A nanobody against a GreA/GreB family elongation factor

The surface that concerns us is a stretch of strands and connecting loops, with hydrophobic side chains set among acidic ones. It belongs to a GreA/GreB family elongation factor from Gammaproteobacteria, and our binder was a nanobody of 114 residues. Every structure and outcome you will meet here was computed rather than measured.

The target sequence: MPTLNIIADTPADQERVFFSAWVLLENDKGEELLYRIMGADEFEMDKRYISLDSPLAQALLKKTFADQVQIRNEFQEIQYTVVDIQYGTEFIAD

The starting nanobody: QVQLVESGGGLVQAGGSLRLSCAASGSIESIRYEGWYRQAPGKQRELVAAIQKNGGAHYADSVKGRFTLSRDNAKNTVYLQMNSLKPEDTAVYYCNVYRRHNYWGQGTQVTVSS

The two are predicted to dock like this:
């Protein structure tokens, strides 16, 4: 349907990164990386799980699509862009 | 393959308005989000506004209330209406589409003079 729509700022909380979210990221080298934010007791169950306490997970909290985060260490700074966020037991790739 | 054609940049006095356009073509069926980023000299590229395929919109705090993102689905074109422009809005503005990869327009210069 052809329409010109004016888009209001209406983000829902379910469109933001919280505990248990699957988060698809793209780093500044163009690589897609898929993580799930889990607790300390759970992150060892899957190599894609990252701890809520990790620097990356903390930077991602409350972010939504197209948001960028930067993780700096003593050697480099890596920028990530949030590409997709899903909740559930598995991530559904398109 | 996604191709992006940007237009609408230019020089404008503070308080003025511009409208940027970004027409997308190619394999656009599964776009996850699309929008605009900007980069001023010596700064990192920053998000200005983006819209998710399912209609949610996200604006940088610095442009809320002044910029409006809209989409014409028939033309596969996204517009950025920029009102009440300030000198700090001066930057190269890049149209962006995410579909499996990021696709970027060539950039269009926006210069806001005091």
């Amino acid at each position: 349907m052809p329409t010109l729509n004016i888009i209001a700022d209406t983000p829902a909380d379910q469109e933001r990164v919280f505990f248990s979210a699957w988060v698809l990221l793209e780093n500044d080298k163009g690589e897609e990386l898929l993580y799930r934010i889990m607790g300390a007791d759970e992150f060892e169950m899957d190599k894609r799980y990252i701890s809520l306490d990790s620097p990356l997970a903390q930077a991602l909290l409350k972010k939504t699509f197209a948001d960028q985060v930067q993780i700096r260490n003593e050697f480099q700074e890596i920028q990530y862009t949030v590409v997709d966020i899903q909740y559930g037991t598995e991530f559904i790739a398109d | 393959q996604v191709q992006l054609v940007e237009s609408g940049g230019g020089l404008v006095q503070a308080g003025g308005s511009l409208r940027l356009s970004c027409a997308a073509s190619g394999s656009i069926e599964s776009i996850r989000y699309e929008g605009w980023y900007r980069q001023a000299p010596g700064k990192q590229r920053e998000l200005v506004a983006a819209i998710q395929k399912n209609g949610g919109a996200h604006y940088a705090d610095s442009v809320k209330g002044r910029f409006t993102l809209s989409r014409d689905n028939a033309k596969n074109t996204v517009y950025l209406q920029m009102n009440s422009l300030k000198p700090e809005d001066t930057a190269v503005y890049y149209c962006n589409v995410y579909r499996r990869h990021n696709y970027w327009g060539q950039g269009t210069q926006v210069t806001v003079s005091s």

Numbering runs sequentially along each chain, with no antibody scheme. In the starting model, the binder's CDR2 lay against the target loop around Phe65, CDR1 reached target Val83 and nearby aspartates, and CDR3 met target Glu26 and Glu32. Framework residues touched target Ala66, Gln68 and Gln70, and the target's N-terminal tail ran alongside CDR2 and the framework. Each mutant was built on the best design up to that point, which I will call the working design.

1. We began in CDR2, with Gly56→Thr and His58→Asn. The glycine had only grazed target Phe65, while the histidine had rested against target Thr64, Phe65 and Asp67, hydrogen bonding to the last. Relative to the start, the pair was predicted to favor complex formation, and it became the working design. Asn58 kept the bond to Asp67 and added one to the Phe65 backbone, Thr56 brushed target Glu15 and Phe65, and binder Gln52 gained a hydrogen bond to Glu15. The compact amide probably suited the loop's exposed backbone, although neither substitution was tested alone.

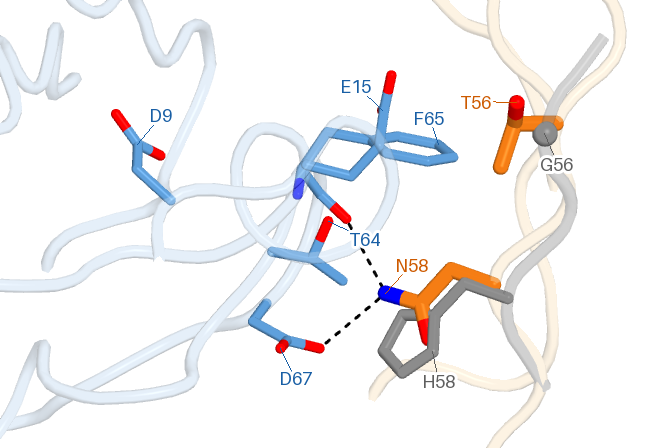
His58→Asn and Gly56→Thr near target Glu15, Thr64, Phe65 and Asp67, with old side chains gray, new ones orange and target residues blue. These views use one predicted model apiece and draw its polar contacts as dashes; some don't hold up in repeat predictions, and the text doesn't count them.

2. In CDR3 came Arg100→Gly and Asn102→Leu. The arginine had been in marginal contact with target Glu26 and Glu32, and the asparagine had hydrogen bonded to Glu26. With both substitutions, predicted affinity held about steady, and the working design stood. Leu102 bonded to Glu26 through its backbone and lay against target Thr81 and Val83. Binder His101 also engaged Glu26, and binder Arg45 made a backbone hydrogen bond with target Gln79. Losing a positive charge near two glutamates may have offset these gains.

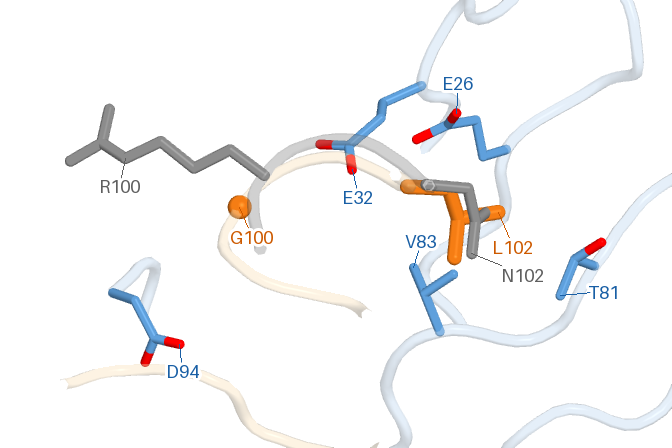
Asn102→Leu and Arg100→Gly with target Glu26, Glu32, Thr81 and Val83.

3. Next were Tyr33→Val in CDR1 and Tyr98→Val in CDR3. Tyr33 had covered target Phe65, Ala66 and Val83; Tyr98 had leaned on target Glu26 and Val83 and hydrogen bonded to target Glu32. Together the changes sharply decreased predicted affinity. The mutant could not be placed reliably on the target. Valine has neither the reach nor the hydroxyl of tyrosine, so much of the packing around Val83 was presumably lost, though we cannot apportion the blame.

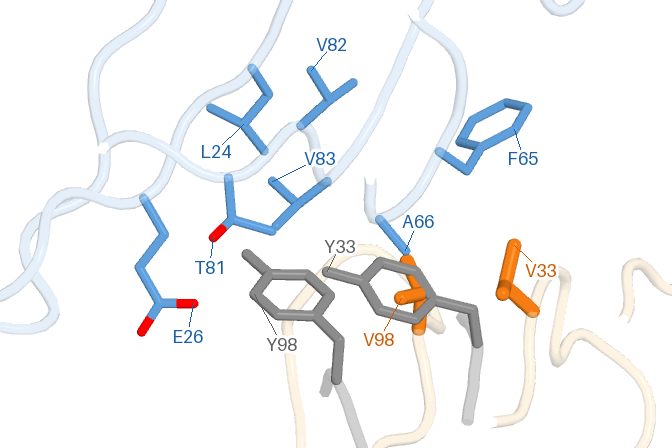
Tyr33→Val and Tyr98→Val with target Glu26, Phe65, Ala66 and Val83.

4. Glu29→Phe altered a CDR1 residue that had no lasting contact with the target. The model expected binding to fall steeply. The phenylalanine made no lasting contact either, so the interface offered no explanation.

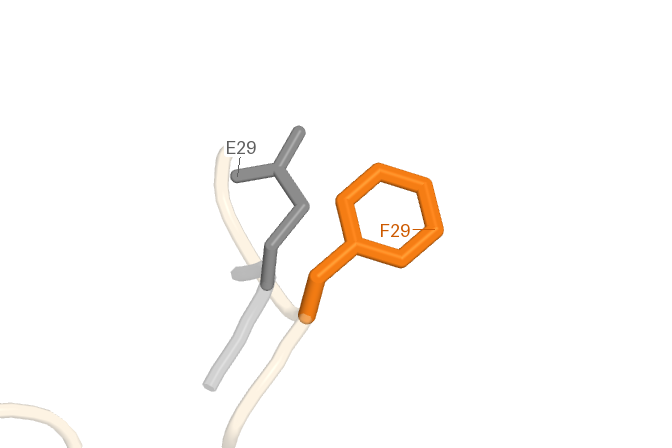
Glu29→Phe, with no target residue near enough to draw.

5. Thr56→Glu was paired with His101→Asn. The threonine had brushed target Glu15 and Phe65, and the histidine target Glu26 and Gly30. In this mutant, predicted recognition was far poorer than in the working design. The binder shifted, Glu56 kept only a slight touch on Phe65, and Asn101 had no stable partner. Repulsion between Glu56 and target Glu15 is a plausible cause, but the histidine's loss may also have mattered.

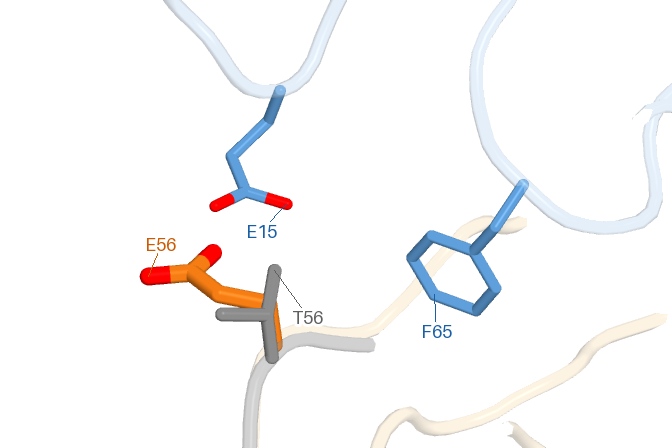
Thr56→Glu beside target Glu15 and Phe65.

6. Tyr98→Trp replaced the ring that had met target Glu26, Glu32 and Val83. Relative to the working design, it seemed to leave modelled complex formation about unaffected, and it was not kept. Tryptophan lay against all three residues and hydrogen bonded to Glu26 instead of Glu32. Either aromatic side chain, it appears, could offer both a broad face and a hydrogen bond donor.

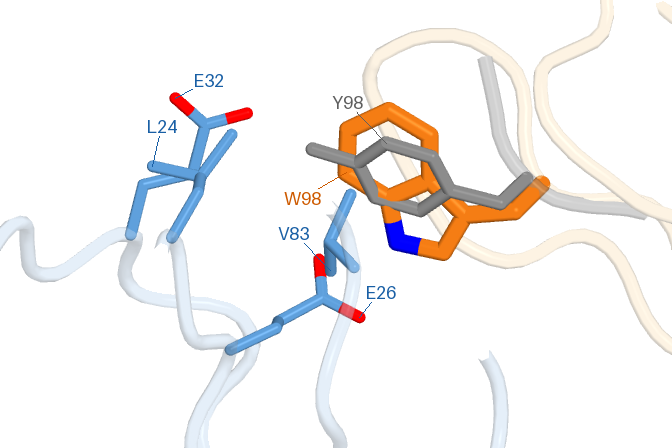
Tyr98→Trp with target Leu24, Glu26, Glu32 and Val83.

7. Then came Arg32→Asp and Ile51→Phe. The arginine had formed salt bridges with target Asp84 and Asp94, while the isoleucine had scarcely reached target Phe65. A binder carrying both was predicted to lose much of its affinity. No trustworthy arrangement of the complex emerged. The charge reversal would have set an aspartate against two others, and a bulky ring at 51 may also have disturbed the base of CDR2.

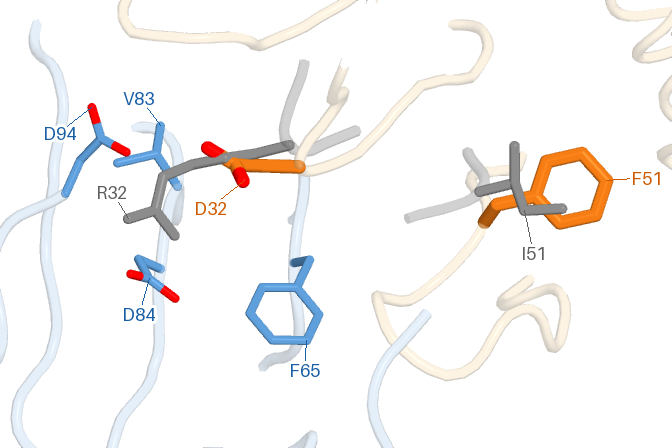
Arg32→Asp and Ile51→Phe with target Phe65, Asp84 and Asp94.

8. Ile51→Leu came with Tyr98→Leu, changing the slight contact with target Phe65 and the ring beside target Glu26, Glu32 and Val83. These changes greatly decreased computed affinity. The model settled on no convincing complex. Leucine, like valine, cannot donate a side-chain hydrogen bond to the glutamates, which fits a preference for tyrosine or tryptophan at 98, but the change at 51 clouded that reading.

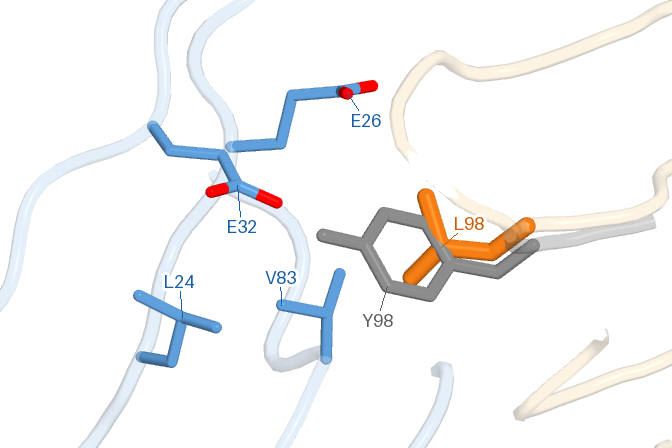
Tyr98→Leu, superimposed on the earlier design's pose, with target Leu24, Glu26, Glu32 and Val83.

9. Ile51→Leu appeared again, now with Tyr33→Leu, which replaced the ring over target Phe65, Ala66 and Val83. For this pair, the model expected binding to fall a long way. Leu33 still reached the same three residues, but the binder sat differently and Leu51 had no steady contact. Touching the same partners was apparently not enough; the flat ring, or the branching of isoleucine, may have helped set the binder's orientation.

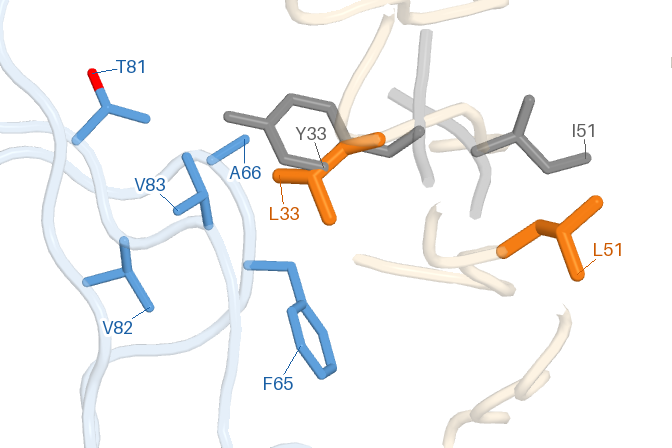
Tyr33→Leu and Ile51→Leu with target Phe65, Ala66 and Val83.

10. Ala50→Val enlarged a small CDR2 side chain that had sat against target Phe65. Predicted recognition was far poorer than in the working design. The mutant found no dependable position on the target. Because this was a lone substitution, we can reasonably infer that there was little room beside Phe65 for two more methyl groups.

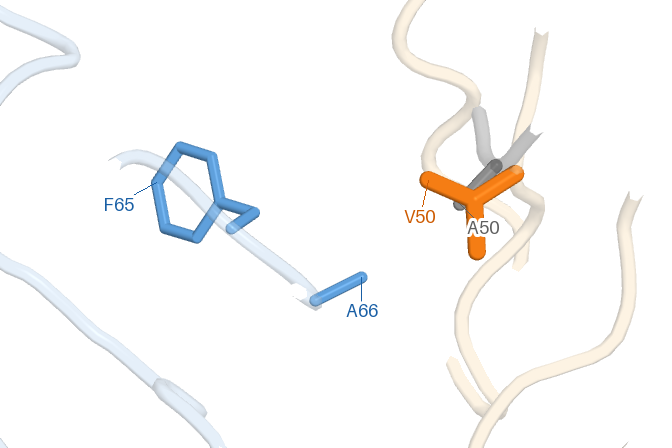
Ala50→Val beside target Phe65 and Ala66.

11. Ile51→Thr and Thr56→Arg changed two residues that had lightly touched target Phe65, with Thr56 also brushing target Glu15. The pair seemed to leave predicted complex formation much as it was, and the working design stayed. Thr51 still grazed Phe65, and Arg56 formed a salt bridge with Glu15, but binder Gln52 lost its hydrogen bond there. One partner for the glutamate may simply have replaced another. Threonine also shares isoleucine's beta branch, which perhaps made it tolerable.

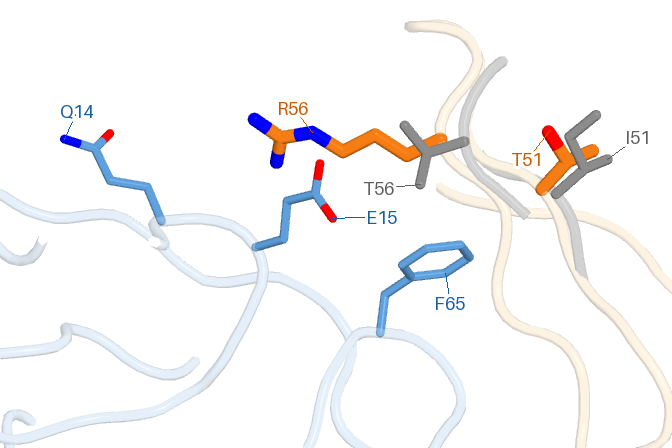
Thr56→Arg and Ile51→Thr with target Gln14, Glu15 and Phe65.

12. Arg32→Lys was combined with Asn102→Leu. The arginine had bridged target Asp84 and Asp94, and the asparagine had bonded to target Glu26. With these two, affinity was predicted to rise, and the mutant became the working design. Lys32 retained only the Asp94 salt bridge, and binder Gln52 lost its bond to target Glu15. Leu102 again bonded to Glu26 through its backbone while covering target Thr81 and Val83. That hydrophobic cover, this time with binder Arg100 in place, is a likely contributor, but the lysine's share was never separated out.

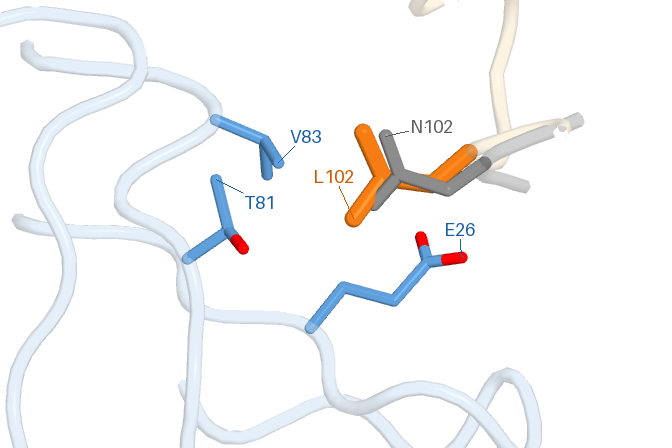
Asn102→Leu with target Glu26, Thr81 and Val83.

13. Asn54→Ala trimmed a CDR2 residue that had just reached target Glu15. The change did not appreciably alter predicted affinity and was not carried forward. Ala54 had no steady contact, while binder Thr56 came to rest on target Pro11. The asparagine had probably contributed little.

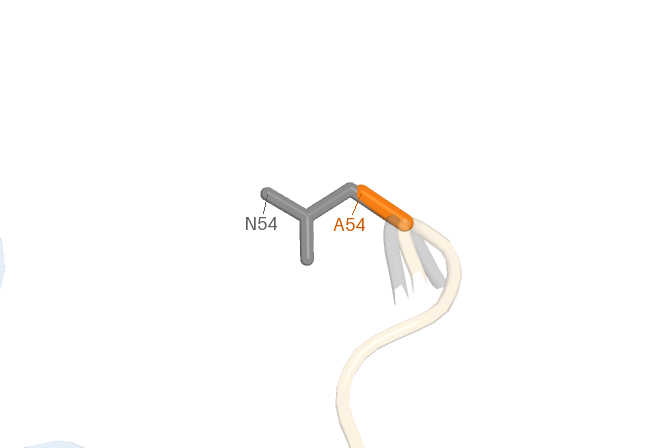
Asn54→Ala, with the old binder superimposed on the new pose and no target residue near enough to draw.

14. Ala50→Val returned on the current working design, where alanine still sat against target Phe65. The model expected binding to fall heavily. This time there was a complex to inspect, and valine lay against target Ala66 instead of Phe65. Seeing the penalty in two backgrounds strengthened the case for a tight fit here.

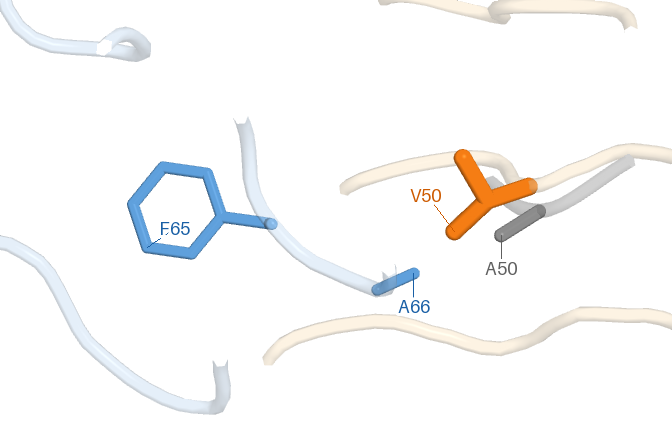
Ala50→Val with target Phe65 and Ala66.

15. Gln52→Arg changed a CDR2 residue that had rested on target Phe65. Predicted recognition was improved, and this mutant became the working design. Arginine kept the Phe65 contact, lay along target Glu15 and formed a salt bridge with it. Here the gain belonged to a single substitution, probably because one long side chain could serve both the aromatic ring and the acid.

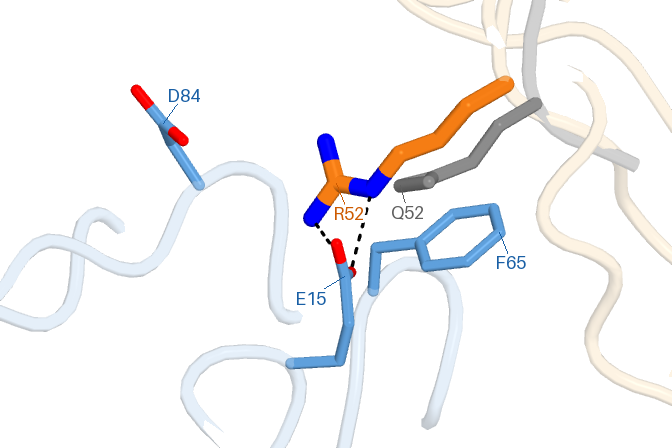
Gln52→Arg with target Glu15, Phe65 and Asp84.

16. Glu29→Phe was tried with Lys53→Ile; neither original residue had a persistent target contact. The pair seemed to leave computed complex formation roughly unchanged and was not adopted. Neither new residue engaged the target, and binder Tyr37 lost its packing against target Ala66. The earlier penalty for Phe29 thus depended on context, for reasons the contacts did not reveal.

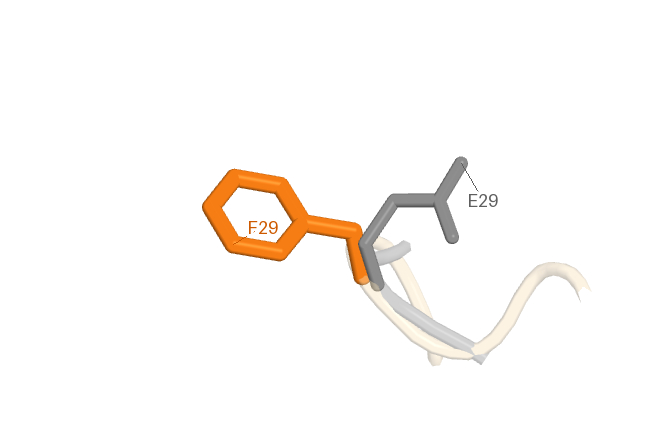
Glu29→Phe, with no target residue within drawing range.

17. Tyr33→Leu was joined by Ala50→Gly. Both old residues had pressed against target Phe65, and the tyrosine also against target Ala66 and Val83. With both changes, affinity was predicted to fall. Leu33 held Ala66 and Val83, Gly50 only skimmed Ala66, and binder Lys32 gained packing against target Asp94. Neither substituted position now reached Phe65, which suggests that the smaller side chains left it poorly covered.

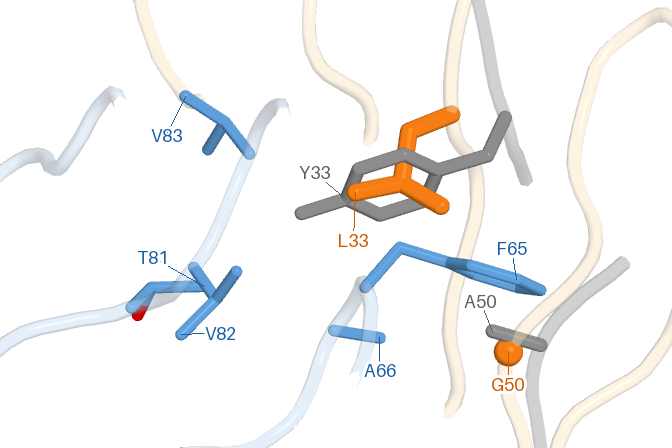
Tyr33→Leu and Ala50→Gly with target Phe65, Ala66 and Val83.

18. Tyr33→Leu was also paired with Ala50→Asn, altering the same two contacts with target Phe65. These changes decreased predicted affinity drastically. No reliable complex was obtained. Asparagine would have brought a larger, polar group into a snug hydrophobic spot, probably compounding the loss of the tyrosine.

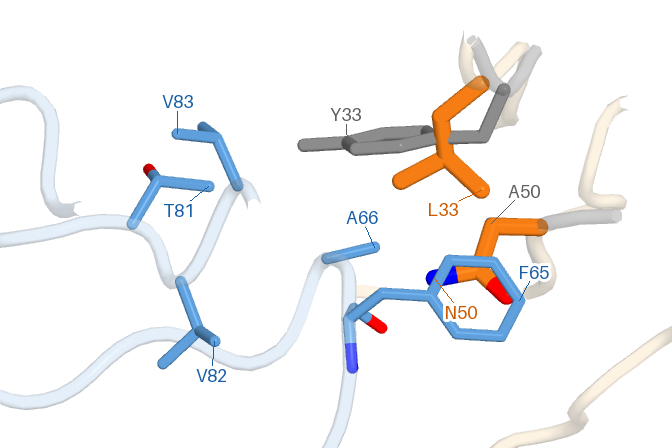
Tyr33→Leu and Ala50→Asn, superimposed on the earlier design's pose, with target Phe65, Ala66 and Val83.

The best design overall was therefore mutant 15, carrying Arg32→Lys, Gln52→Arg, Gly56→Thr, His58→Asn and Asn102→Leu. It was predicted to bind far better than the start, and its interface was modelled with confidence.

Its sequence: QVQLVESGGGLVQAGGSLRLSCAASGSIESIKYEGWYRQAPGKQRELVAAIRKNGTANYADSVKGRFTLSRDNAKNTVYLQMNSLKPEDTAVYYCNVYRRHLYWGQGTQVTVSS

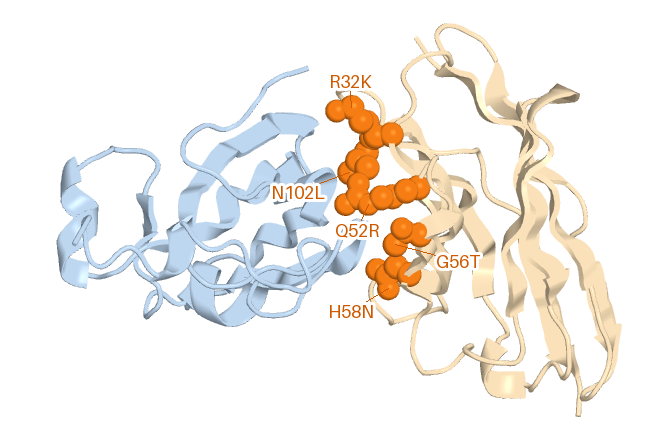
The whole final complex, with the target pale blue, the binder pale orange and side chains that differ from the start as orange spheres.

So what did this target want? Above all, the predictions favored a close fit around its Phe65 and Ala66, supplied by the binder's aromatic Tyr33, small Ala50 and framework Tyr37 and Leu47. Around that core they favored arginine at binder position 52, reaching target Glu15, and the pairing of Thr56 with Asn58, whose amide bonded to the target loop. On the strands, they favored tyrosine or tryptophan at binder position 98 and, in the company of Lys32, leucine at 102, covering target Val83 while bonding to nearby glutamates. Binder Gln44 added hydrogen bonds to target Gln70 and Glu77, whereas the starting contacts with the target's tail were absent from the final interface.

The clearest thing to avoid was valine at binder position 50. On the less certain evidence of paired substitutions, the predictions also disfavored glycine or asparagine there, aliphatic replacements for Tyr33 or Tyr98, leucine or phenylalanine at 51, and acids at 32 or 56, where the binder faced the target's own negative charges.